Substitutions in a nanobody directed against an archaeal RidA family protein

The target was a RidA family protein from a Nitrososphaeria archaeon, and the sequence used may represent one domain of it. Its binding site consisted mostly of loops, bordered by a helix.

Target sequence: MVRFMTELRRHFSPSFGRRPYVSHATIVGDLVFVCGMGPNDLDADVEIQTEQTIMNIKTILEEVGSSLSKVAKVVVYLKDVSDYERMNNVYSKYFTDNPPARTCVQSTSPLHYLGQRVEMDVIAVIDRGSREKEVKHI

Starting nanobody sequence: DVQLQESGGGLVQAGGSLRLSCAASGSSILSATVGWWRQAPGKEREFVARIAGFLRITLADSVKGRFTISIDSAENTLALQMNRLKPEDTAVYYCFARRKGDYWGQGTQVTVSS

Backbone model:
């Protein structure tokens, strides 16, 4: 007799340094929850910061068998809401077809790093089709 | 201004380990891109390892699997753990920080004997 239990798995990316109280992602069933991610170059303008933020998320998603195309929800945190259109101009290059649900808010604190203008977290799905096809039942 | 001070260099036998440390003052290390470069005699300075914003880590191919870069935010220090050292790792190792300008430490000598 097999009970169906929701597993909680934690992912720590080799591409990013750890903090003791944050996983880079968690996986619950088919869902991936990516921690708040931000840019690598804190001196860059918001366009570059937005692109780097999305690329960092992409890195984590691909490590766990997901992708940007499988993102279901994005939360965007802006230091200043006046950056909204500039952020969108870059964001729309990466979330074009079948875009995720989105919330965008201004956050006065804590965007954790001096110079940081944008942060995002995402919820995505894992590609179950590939894994289920590999484990076919007779 | 960011001031960088390296420590932990020295002589070690091949296959051994060393841990380099870089103390930063004047600014939070978490606000900067920080890393390690090295220069062997007669060669150009070369990239070893970097931590950028959101702790994004990059390692040179020649040190992957042997070196680990880390930050201690409480001590405002950058570290490089060097394992399975080879004679080819012999160099002066420099701490580097970029935050509205480039900052370099004075360097620390690492010598790996066979």
């Amino acid at each position: 007799m097999v009970r169906f239990m929701t597993e909680l798995r934690r992912h720590f990316s080799p591409s990013f340094g750890r903090r003791p109280y944050v996983s880079h992602a968690t996986i619950v069933g088919d869902l991936v929850f990516v921690c708040g991610m931000g840019p690598n170059d804190l001196d860059a303008d918001v366009e570059i910061q937005t692109e780097q933020t999305i690329m960092n998320i992409k890195t984590i998603l691909e490590e766990v068998g997901s992708s940007l195309s499988k993102v279901a929800k994005v939360v965007v945190y802006l230091k200043d809401v006046s950056d909204y259109e500039r952020m969108n101009n870059v964001y729309s290059k990466y979330f074009t077809d079948n875009p995720p649900a989105r919330t965008c808010v201004q956050s006065t604190s804590p965007l954790h790093y001096l110079g940081q203008r944008v942060e995002m977290d995402v919820i995505a799905v894992i590609d179950r089709g590939s894994r289920e096809k590999e484990v076919k039942h007779i | 201004d960011v001031q960088l001070q390296e420590s932990g260099g020295g002589l070690v036998q091949a296959g051994g380990s060393l841990r380099l440390s870089c103390a930063a003052s004047g600014s939070s290390i978490l606000s900067a891109t920080v890393g390690w470069w090295r220069q062997a005699p007669g060669k150009e300075r070369e990239f070893v390892a970097r931590i950028a914003g959101f702790l994004r880590i990059t390692l040179a191919d020649s040190v992957k699997g042997r070196f680990t870069i880390s930050i201690d935010s409480a001590e405002n220090t950058l570290a490089l753990q060097m394992n399975r050292l080879k004679p080819e790792d012999t160099a002066v190792y420099y701490c580097f920080a970029r935050r509205k300008g480039d900052y370099w430490g004075q360097g620390t000598q690492v010598t790996v004997s066979s």

Residues were numbered sequentially along each chain, without an antibody numbering scheme. The starting binder met the target mainly through CDR2, with further contacts from CDR1 and CDR3. Each trial modified the best binder so far, termed the template, and was compared with it. Nothing was measured experimentally; all structures and binding effects were computed.

Trial 1. Phe54Leu and Leu55Ser were introduced together in CDR2. Phe54 had rested against target Met37, Gly38, Pro39, Tyr113, Gln116 and Glu119, while Leu55 touched target Gly17 and hydrogen-bonded to it, backbone to backbone. The complex was predicted to form about as readily, and the template was retained. The pose shifted, bringing Leu54 against target Arg18, Arg19 and Val22 and breaking the bonds from binder Gly53 to target Asn40. Ser55 kept the backbone bond, so gains and losses may have balanced.

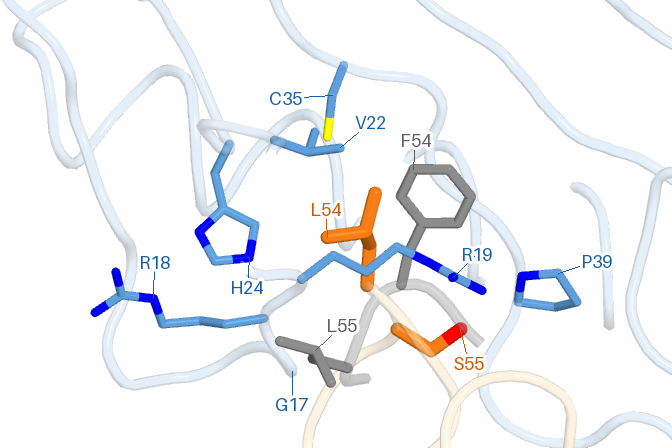
Phe54Leu and Leu55Ser near target Gly17, Arg19 and Val22, with the old binder laid onto the new pose (old side chains gray, new ones orange, target residues blue). These views use one predicted model apiece and draw its polar contacts as dashes; the description keeps to bonds found in a majority of the models.

Trial 2. Leu55Trp placed a large indole where leucine had met target Gly17. The computed effect was unfavorable for binding, and the substitution was dropped. Trp55 preserved the Gly17 contacts, but binder Gly53 lost a hydrogen bond to target Asn40. The ring may have disturbed the loop without finding a new partner.

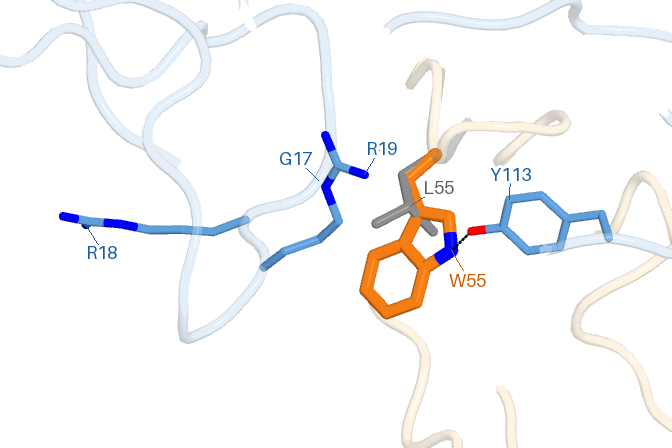
Leu55Trp beside target Gly17, Arg18, Arg19 and Tyr113.

Trial 3. Leu55Trp, at the contact with target Gly17, was combined with Arg56Ser. Binder Arg56 had lain against target Phe16 and Asn40 and hydrogen-bonded to the target's helical Asn56. The modelled interface was much less stable, and the pair was discarded. No reliable pose emerged. Since tryptophan alone had cost less, the loss of arginine's long, hydrogen-bonding side chain probably added to the penalty.

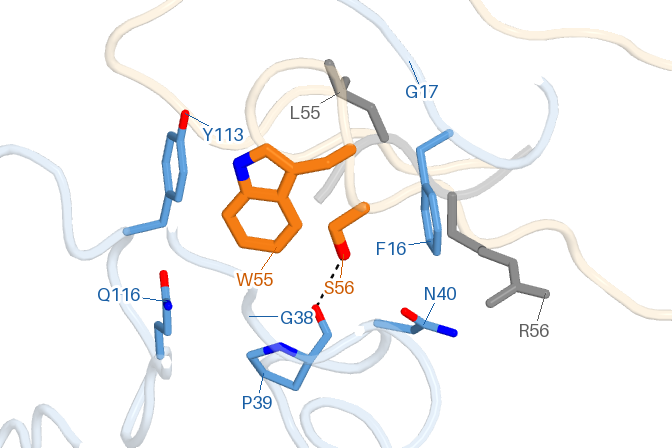
Leu55Trp and Arg56Ser near target Phe16, Gly17 and Asn40.

Trial 4. Leu55Met exchanged the leucine beside target Gly17 for an unbranched hydrophobic residue. Predicted binding was roughly equivalent, so the template stood. Met55 kept the Gly17 contacts and also reached target Arg19. Its flexible chain was apparently accommodated, but the extra contact brought no evident benefit.

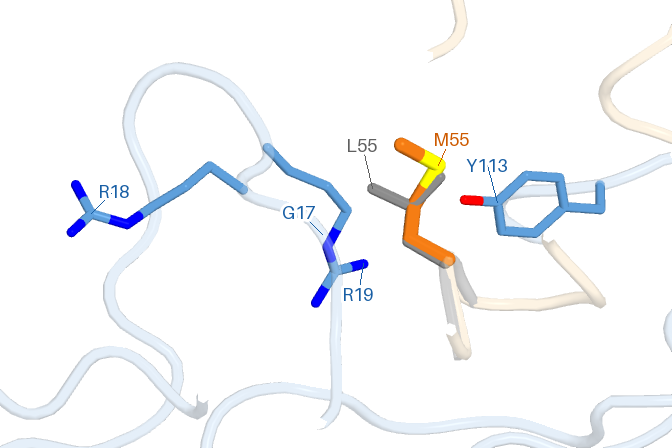
Leu55Met beside target Gly17, Arg18, Arg19 and Tyr113.

Trial 5. Gly53Ser and Phe54Gln altered the glycine whose backbone bonded to target Asn40 and the ring that lay against target Met37 to Pro39 and Tyr113. The pair was predicted to reduce affinity and was not kept. The binder could not be placed with confidence. Serine may have restricted the turn, or glutamine may have been too polar, but their effects were not separated.

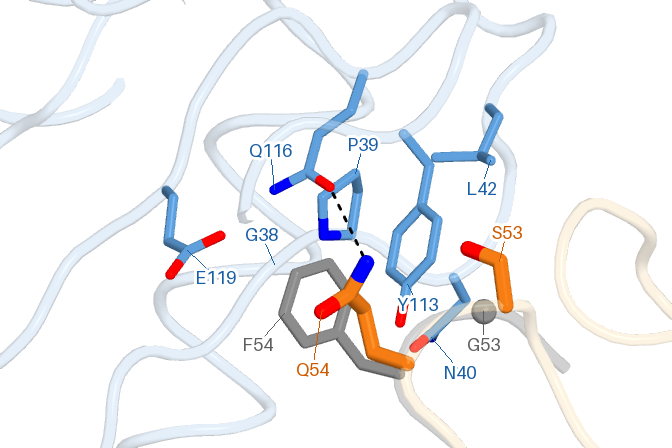
Gly53Ser and Phe54Gln near target Pro39, Asn40 and Tyr113.

Trial 6. Ile57Val shortened a CDR2 residue whose backbone hydrogen-bonded to that of target Ser15. This form was expected to grip the target far less tightly and was set aside. Its pose was uncertain. Valine can make the same backbone bond, so the known contact did not explain so large an effect.

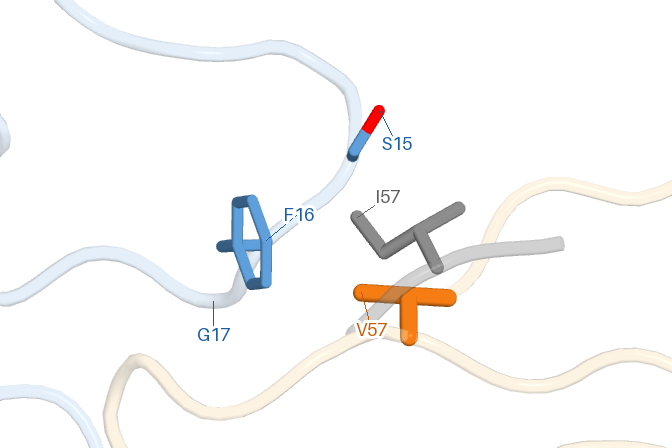
Ile57Val beside target Ser15, Phe16 and Gly17.

Trial 7. Ser31Ala, at a CDR1 residue that only grazed target Leu42 and Leu114, was paired with Ile57Val, at the backbone link to target Ser15. The complex was predicted to form much less readily, and neither was adopted. No dependable pose was obtained. Ile57Val alone could account for the result, and alanine evidently did not rescue it.

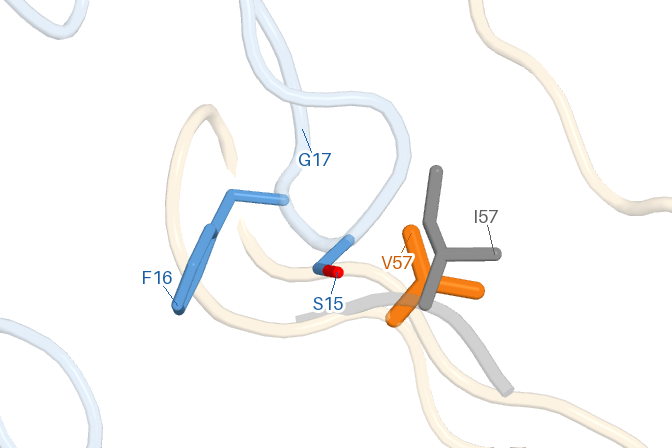
Ile57Val in trial 7, near target Ser15, Phe16 and Gly17.

Trial 8. Arg56Asn replaced the binder arginine that contacted target Phe16, Asn40 and Asn56. The calculated effect was strongly unfavorable, leaving the template unchanged. The binding geometry was unresolved. Like serine, asparagine is polar but short and uncharged, suggesting that arginine's reach toward the target helix, and perhaps its charge, mattered.

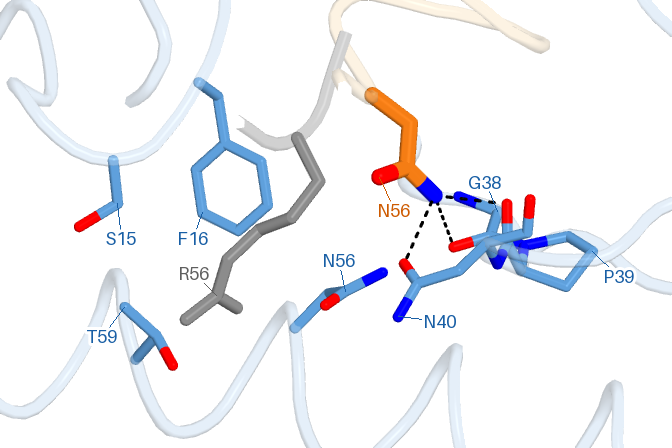
Arg56Asn near target Phe16, Asn40, Asn56 and Thr59.

Trial 9. Leu55Trp, next to target Gly17, was combined with Lys100Thr in CDR3, where the lysine backbone had hydrogen-bonded to target Asp43. The interface was less stable in the prediction, and the pair was dropped. No trustworthy pose was found. Tryptophan alone had fared similarly, so the contribution of threonine remained unclear.

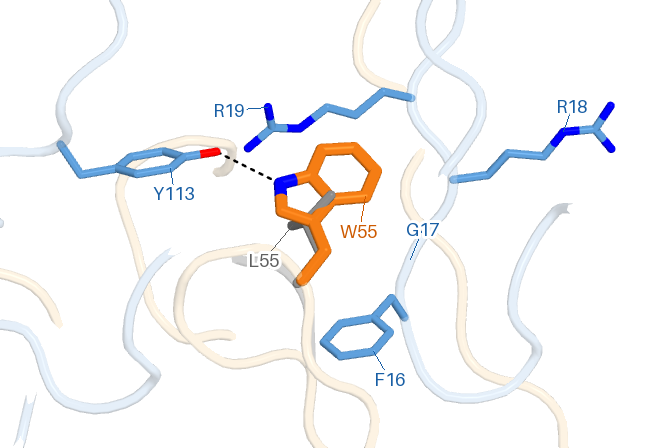
Leu55Trp in trial 9, near target Phe16, Gly17 and Tyr113.

Trial 10. Ala52Val enlarged a CDR2 side chain that sat against target Asn40. Computed binding was worse than for the template, which was retained. The pose moved: Val52 met target Leu42, binder Gly53 lost its bonds to target Asn40, and binder Phe54 left target Met37 while gaining Arg19 and Cys35. The branched side chain probably displaced the loop from its close fit.

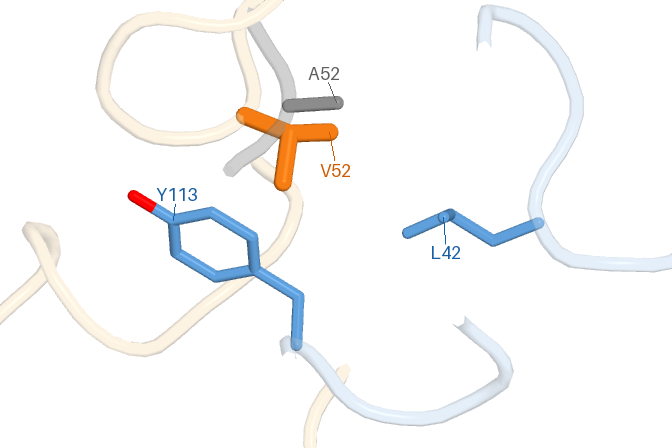
Ala52Val near target Leu42 and Tyr113, with the old binder laid onto the new pose.

Trial 11. Phe54Leu was made alone, replacing the ring that contacted target Met37 to Pro39, Tyr113, Gln116 and Glu119. It was predicted to enhance affinity and became the template. As in trial 1, the pose shifted and Leu54 settled against target Arg18, Arg19 and Val22. Binder Ala52 and Gly53 lost their Asn40 contacts, but binder Arg50 bonded to that target residue's backbone, and the backbone of binder Leu30 bonded to target Arg19 and Tyr113. Leucine probably suited the nonpolar surface offered by valine and the arginine stems. By comparison, Leu55Ser appeared to have cancelled this benefit in trial 1.

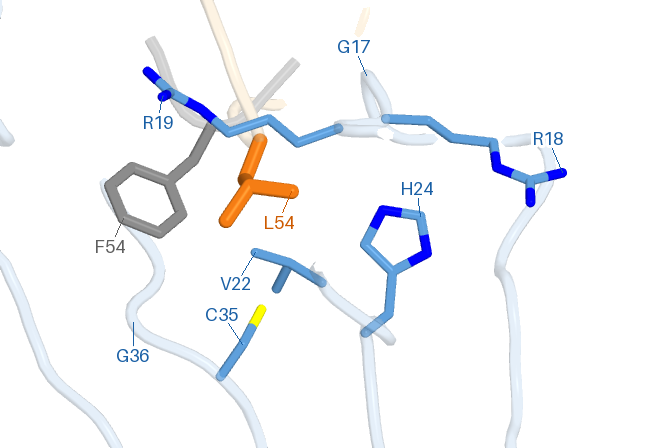
Phe54Leu near target Arg18, Arg19 and Val22, with the old binder laid onto the new pose.

Trial 12. Leu54Tyr put an aromatic ring in place of the leucine touching target Arg18, Arg19 and Val22. The variant was expected to hold the target less tightly, so leucine stayed. Tyr54 occupied much the same site as the original phenylalanine and hydrogen-bonded to target Gln116 and Glu119, while the new bonds from binder Leu30 and Arg50 disappeared. Aromatic residues here seemed to promote the earlier pose, and added hydrogen bonds did not compensate.

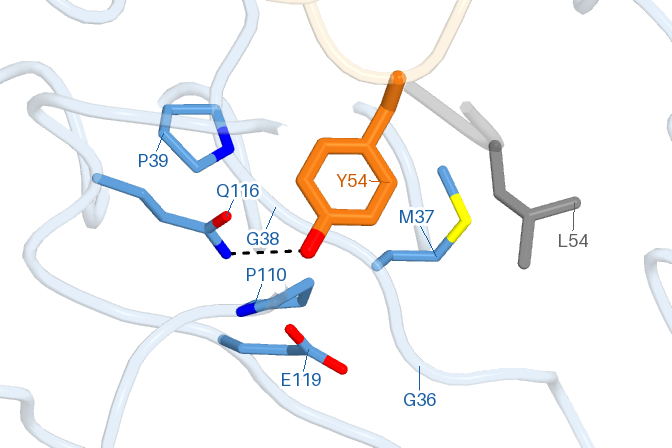
Leu54Tyr near target Met37, Pro39, Gln116 and Glu119.

Trial 13. Leu55Trp was made in the current template, where Leu55 still bonded to target Gly17 but lay against target Gly38 and Leu42. The complex was predicted to form less readily, and the substitution was declined. Trp55 additionally reached target Pro39, Tyr113 and Gln116, yet hydrogen bonds from binder Arg50 to target Asn40 and from binder Gly53 to target Tyr113 were lost. In both poses, the indole's bulk seemed to come at the expense of neighboring bonds.

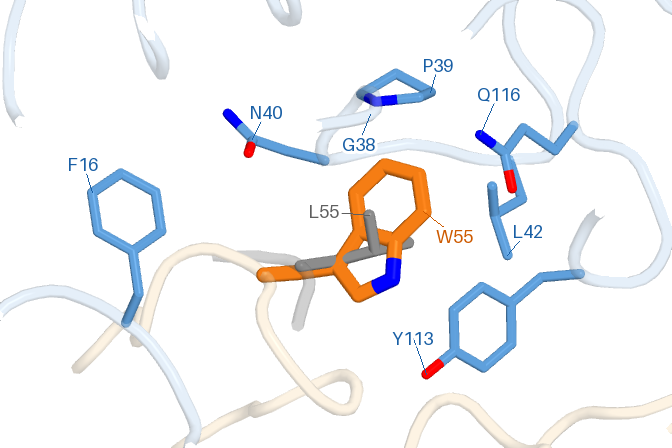
Leu55Trp near target Gly38, Pro39, Leu42, Tyr113 and Gln116.

Trial 14. Arg98Leu removed a CDR3 charge that, in this template, formed a salt bridge with target Asp43; the arginine also touched target Leu114. The modelled effect was highly unfavorable, and arginine was kept. Leu98 made no persistent target contact, and binder Leu30 lost its bond to target Tyr113. A shorter, uncharged side chain could not pair with aspartate, which likely explained the decline.

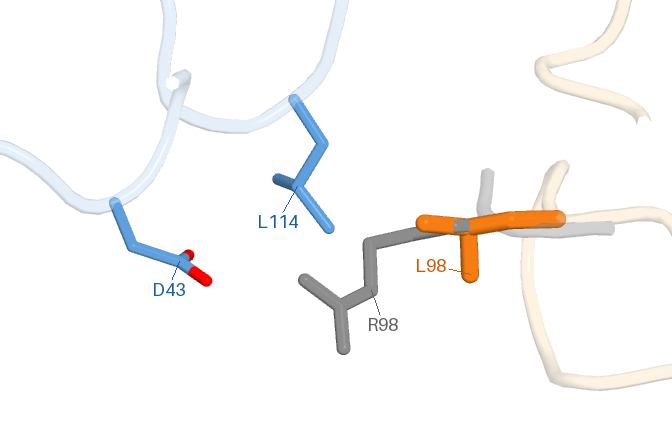
Arg98Leu near target Asp43 and Leu114.

Trial 15. Leu55Trp, by target Gly17, Gly38 and Leu42, was combined with Arg98Glu, at the salt bridge to target Asp43. The interface was computed to be far less stable, and the template remained. The variant had no well-defined pose. Repulsion between glutamate and aspartate plausibly compounded the cost of tryptophan, consistent with a need for positive charge at binder position 98.

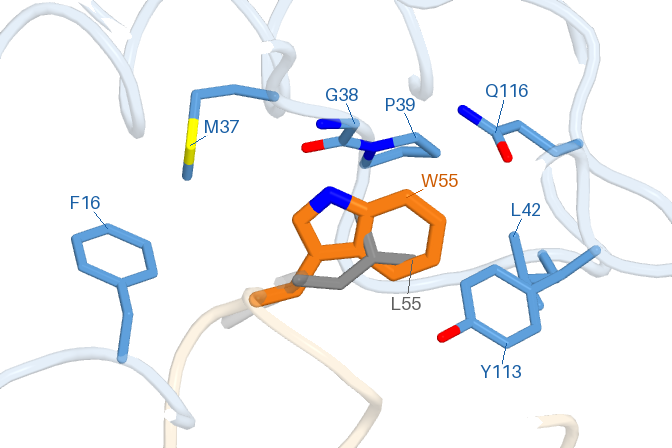
Leu55Trp in trial 15, near target Gly38, Leu42 and Tyr113.

Trial 16. Thr33Met lengthened a CDR1 residue that only brushed target Leu42 and Tyr113. Predicted binding was about equal to that of the template, and threonine was retained. Met33 rested against Leu42, a chemically compatible pairing that was perhaps too peripheral to matter.

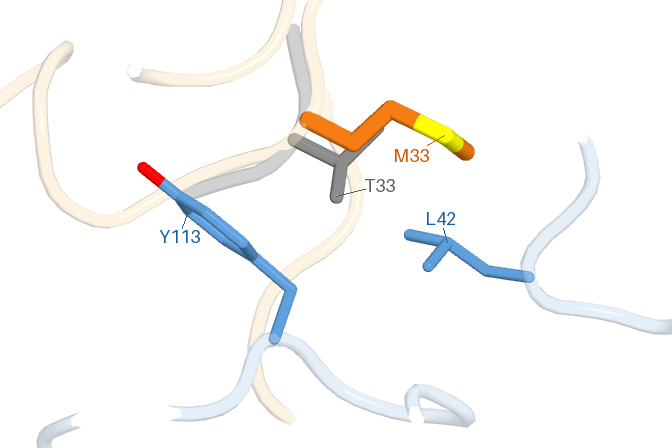
Thr33Met near target Leu42 and Tyr113.

Trial 17. Ser31Asn and Leu55Ile were made together. Ser31 had marginal contact with target Tyr113, while Leu55 bonded to target Gly17 and touched Gly38 and Leu42. The pair was predicted to enhance affinity and was carried forward as the template. Asn31 had no lasting target contact, whereas Ile55 kept the Gly17 bond and lay against Tyr113. Binder Leu54 gained a backbone bond to Gly17 and a contact with target Cys35, but left target Arg18. The bonds from binder Leu30 to Tyr113 and from binder Arg50 to target Asn40 were also lost. Isoleucine's compact, branched shape may have seated CDR2 better, although neither substitution was tested alone.

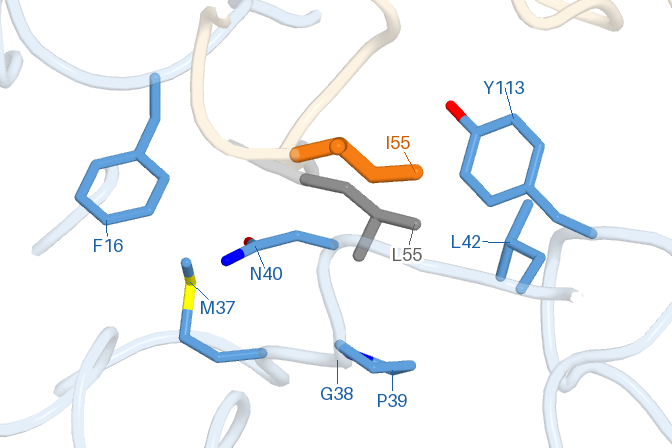
Leu55Ile near target Gly38, Leu42 and Tyr113.

Trial 18. Leu30Phe enlarged a CDR1 residue that lay against target Pro20 and hydrogen-bonded through its backbone to target Arg19. This form was expected to grip the target much less tightly and was not adopted. Its placement could not be established. The rigid ring may have crowded the target loop and disrupted the backbone bond.

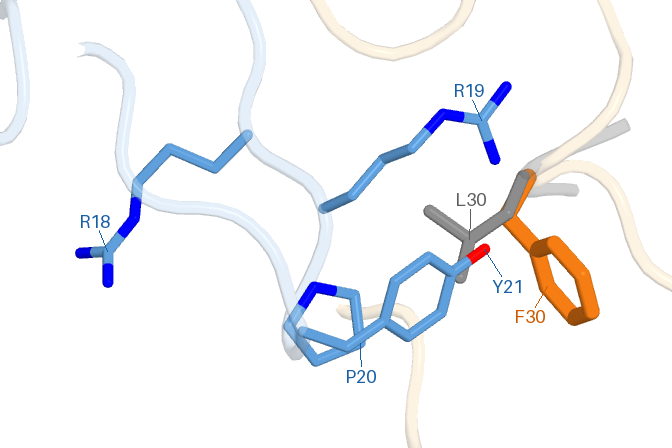
Leu30Phe near target Arg19, Pro20 and Tyr21, with the variant laid onto the earlier design's pose.

The best design overall came from trial 17 and carried Ser31Asn, Phe54Leu and Leu55Ile. It was predicted to bind far better than the starting nanobody, although its interface was modelled with only moderate confidence.

Final nanobody sequence: DVQLQESGGGLVQAGGSLRLSCAASGSSILNATVGWWRQAPGKEREFVARIAGLIRITLADSVKGRFTISIDSAENTLALQMNRLKPEDTAVYYCFARRKGDYWGQGTQVTVSS

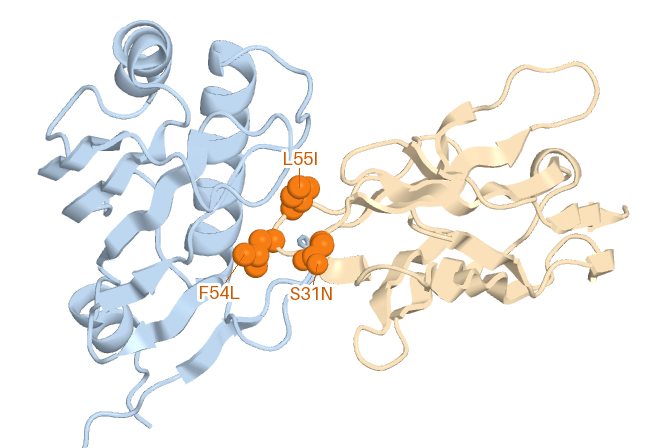
The whole final complex, with the target pale blue, the binder pale orange and side chains that differ from the start as orange spheres.

Taken together, the predictions favored a CDR2 backbone hydrogen-bonded to target Ser15 and Gly17, supported by medium-sized aliphatic side chains. At binder position 54 they favored leucine, against target Arg19, Val22 and Cys35. Position 55 tolerated methionine and held isoleucine, against target Tyr113, in the best design. Isoleucine was preferred at 57, beside target Ser15 and Phe16, as were alanine at 52 and leucine at 30, the latter against target Pro20. Long, positively charged side chains were favored at two binder positions: Arg56, reaching target Asn56 and Thr59, and Arg98, pairing with target Asp43. The predictions argued against aromatic rings at 30, 54 and 55, valine at 52 or 57, and short or acidic replacements for either arginine.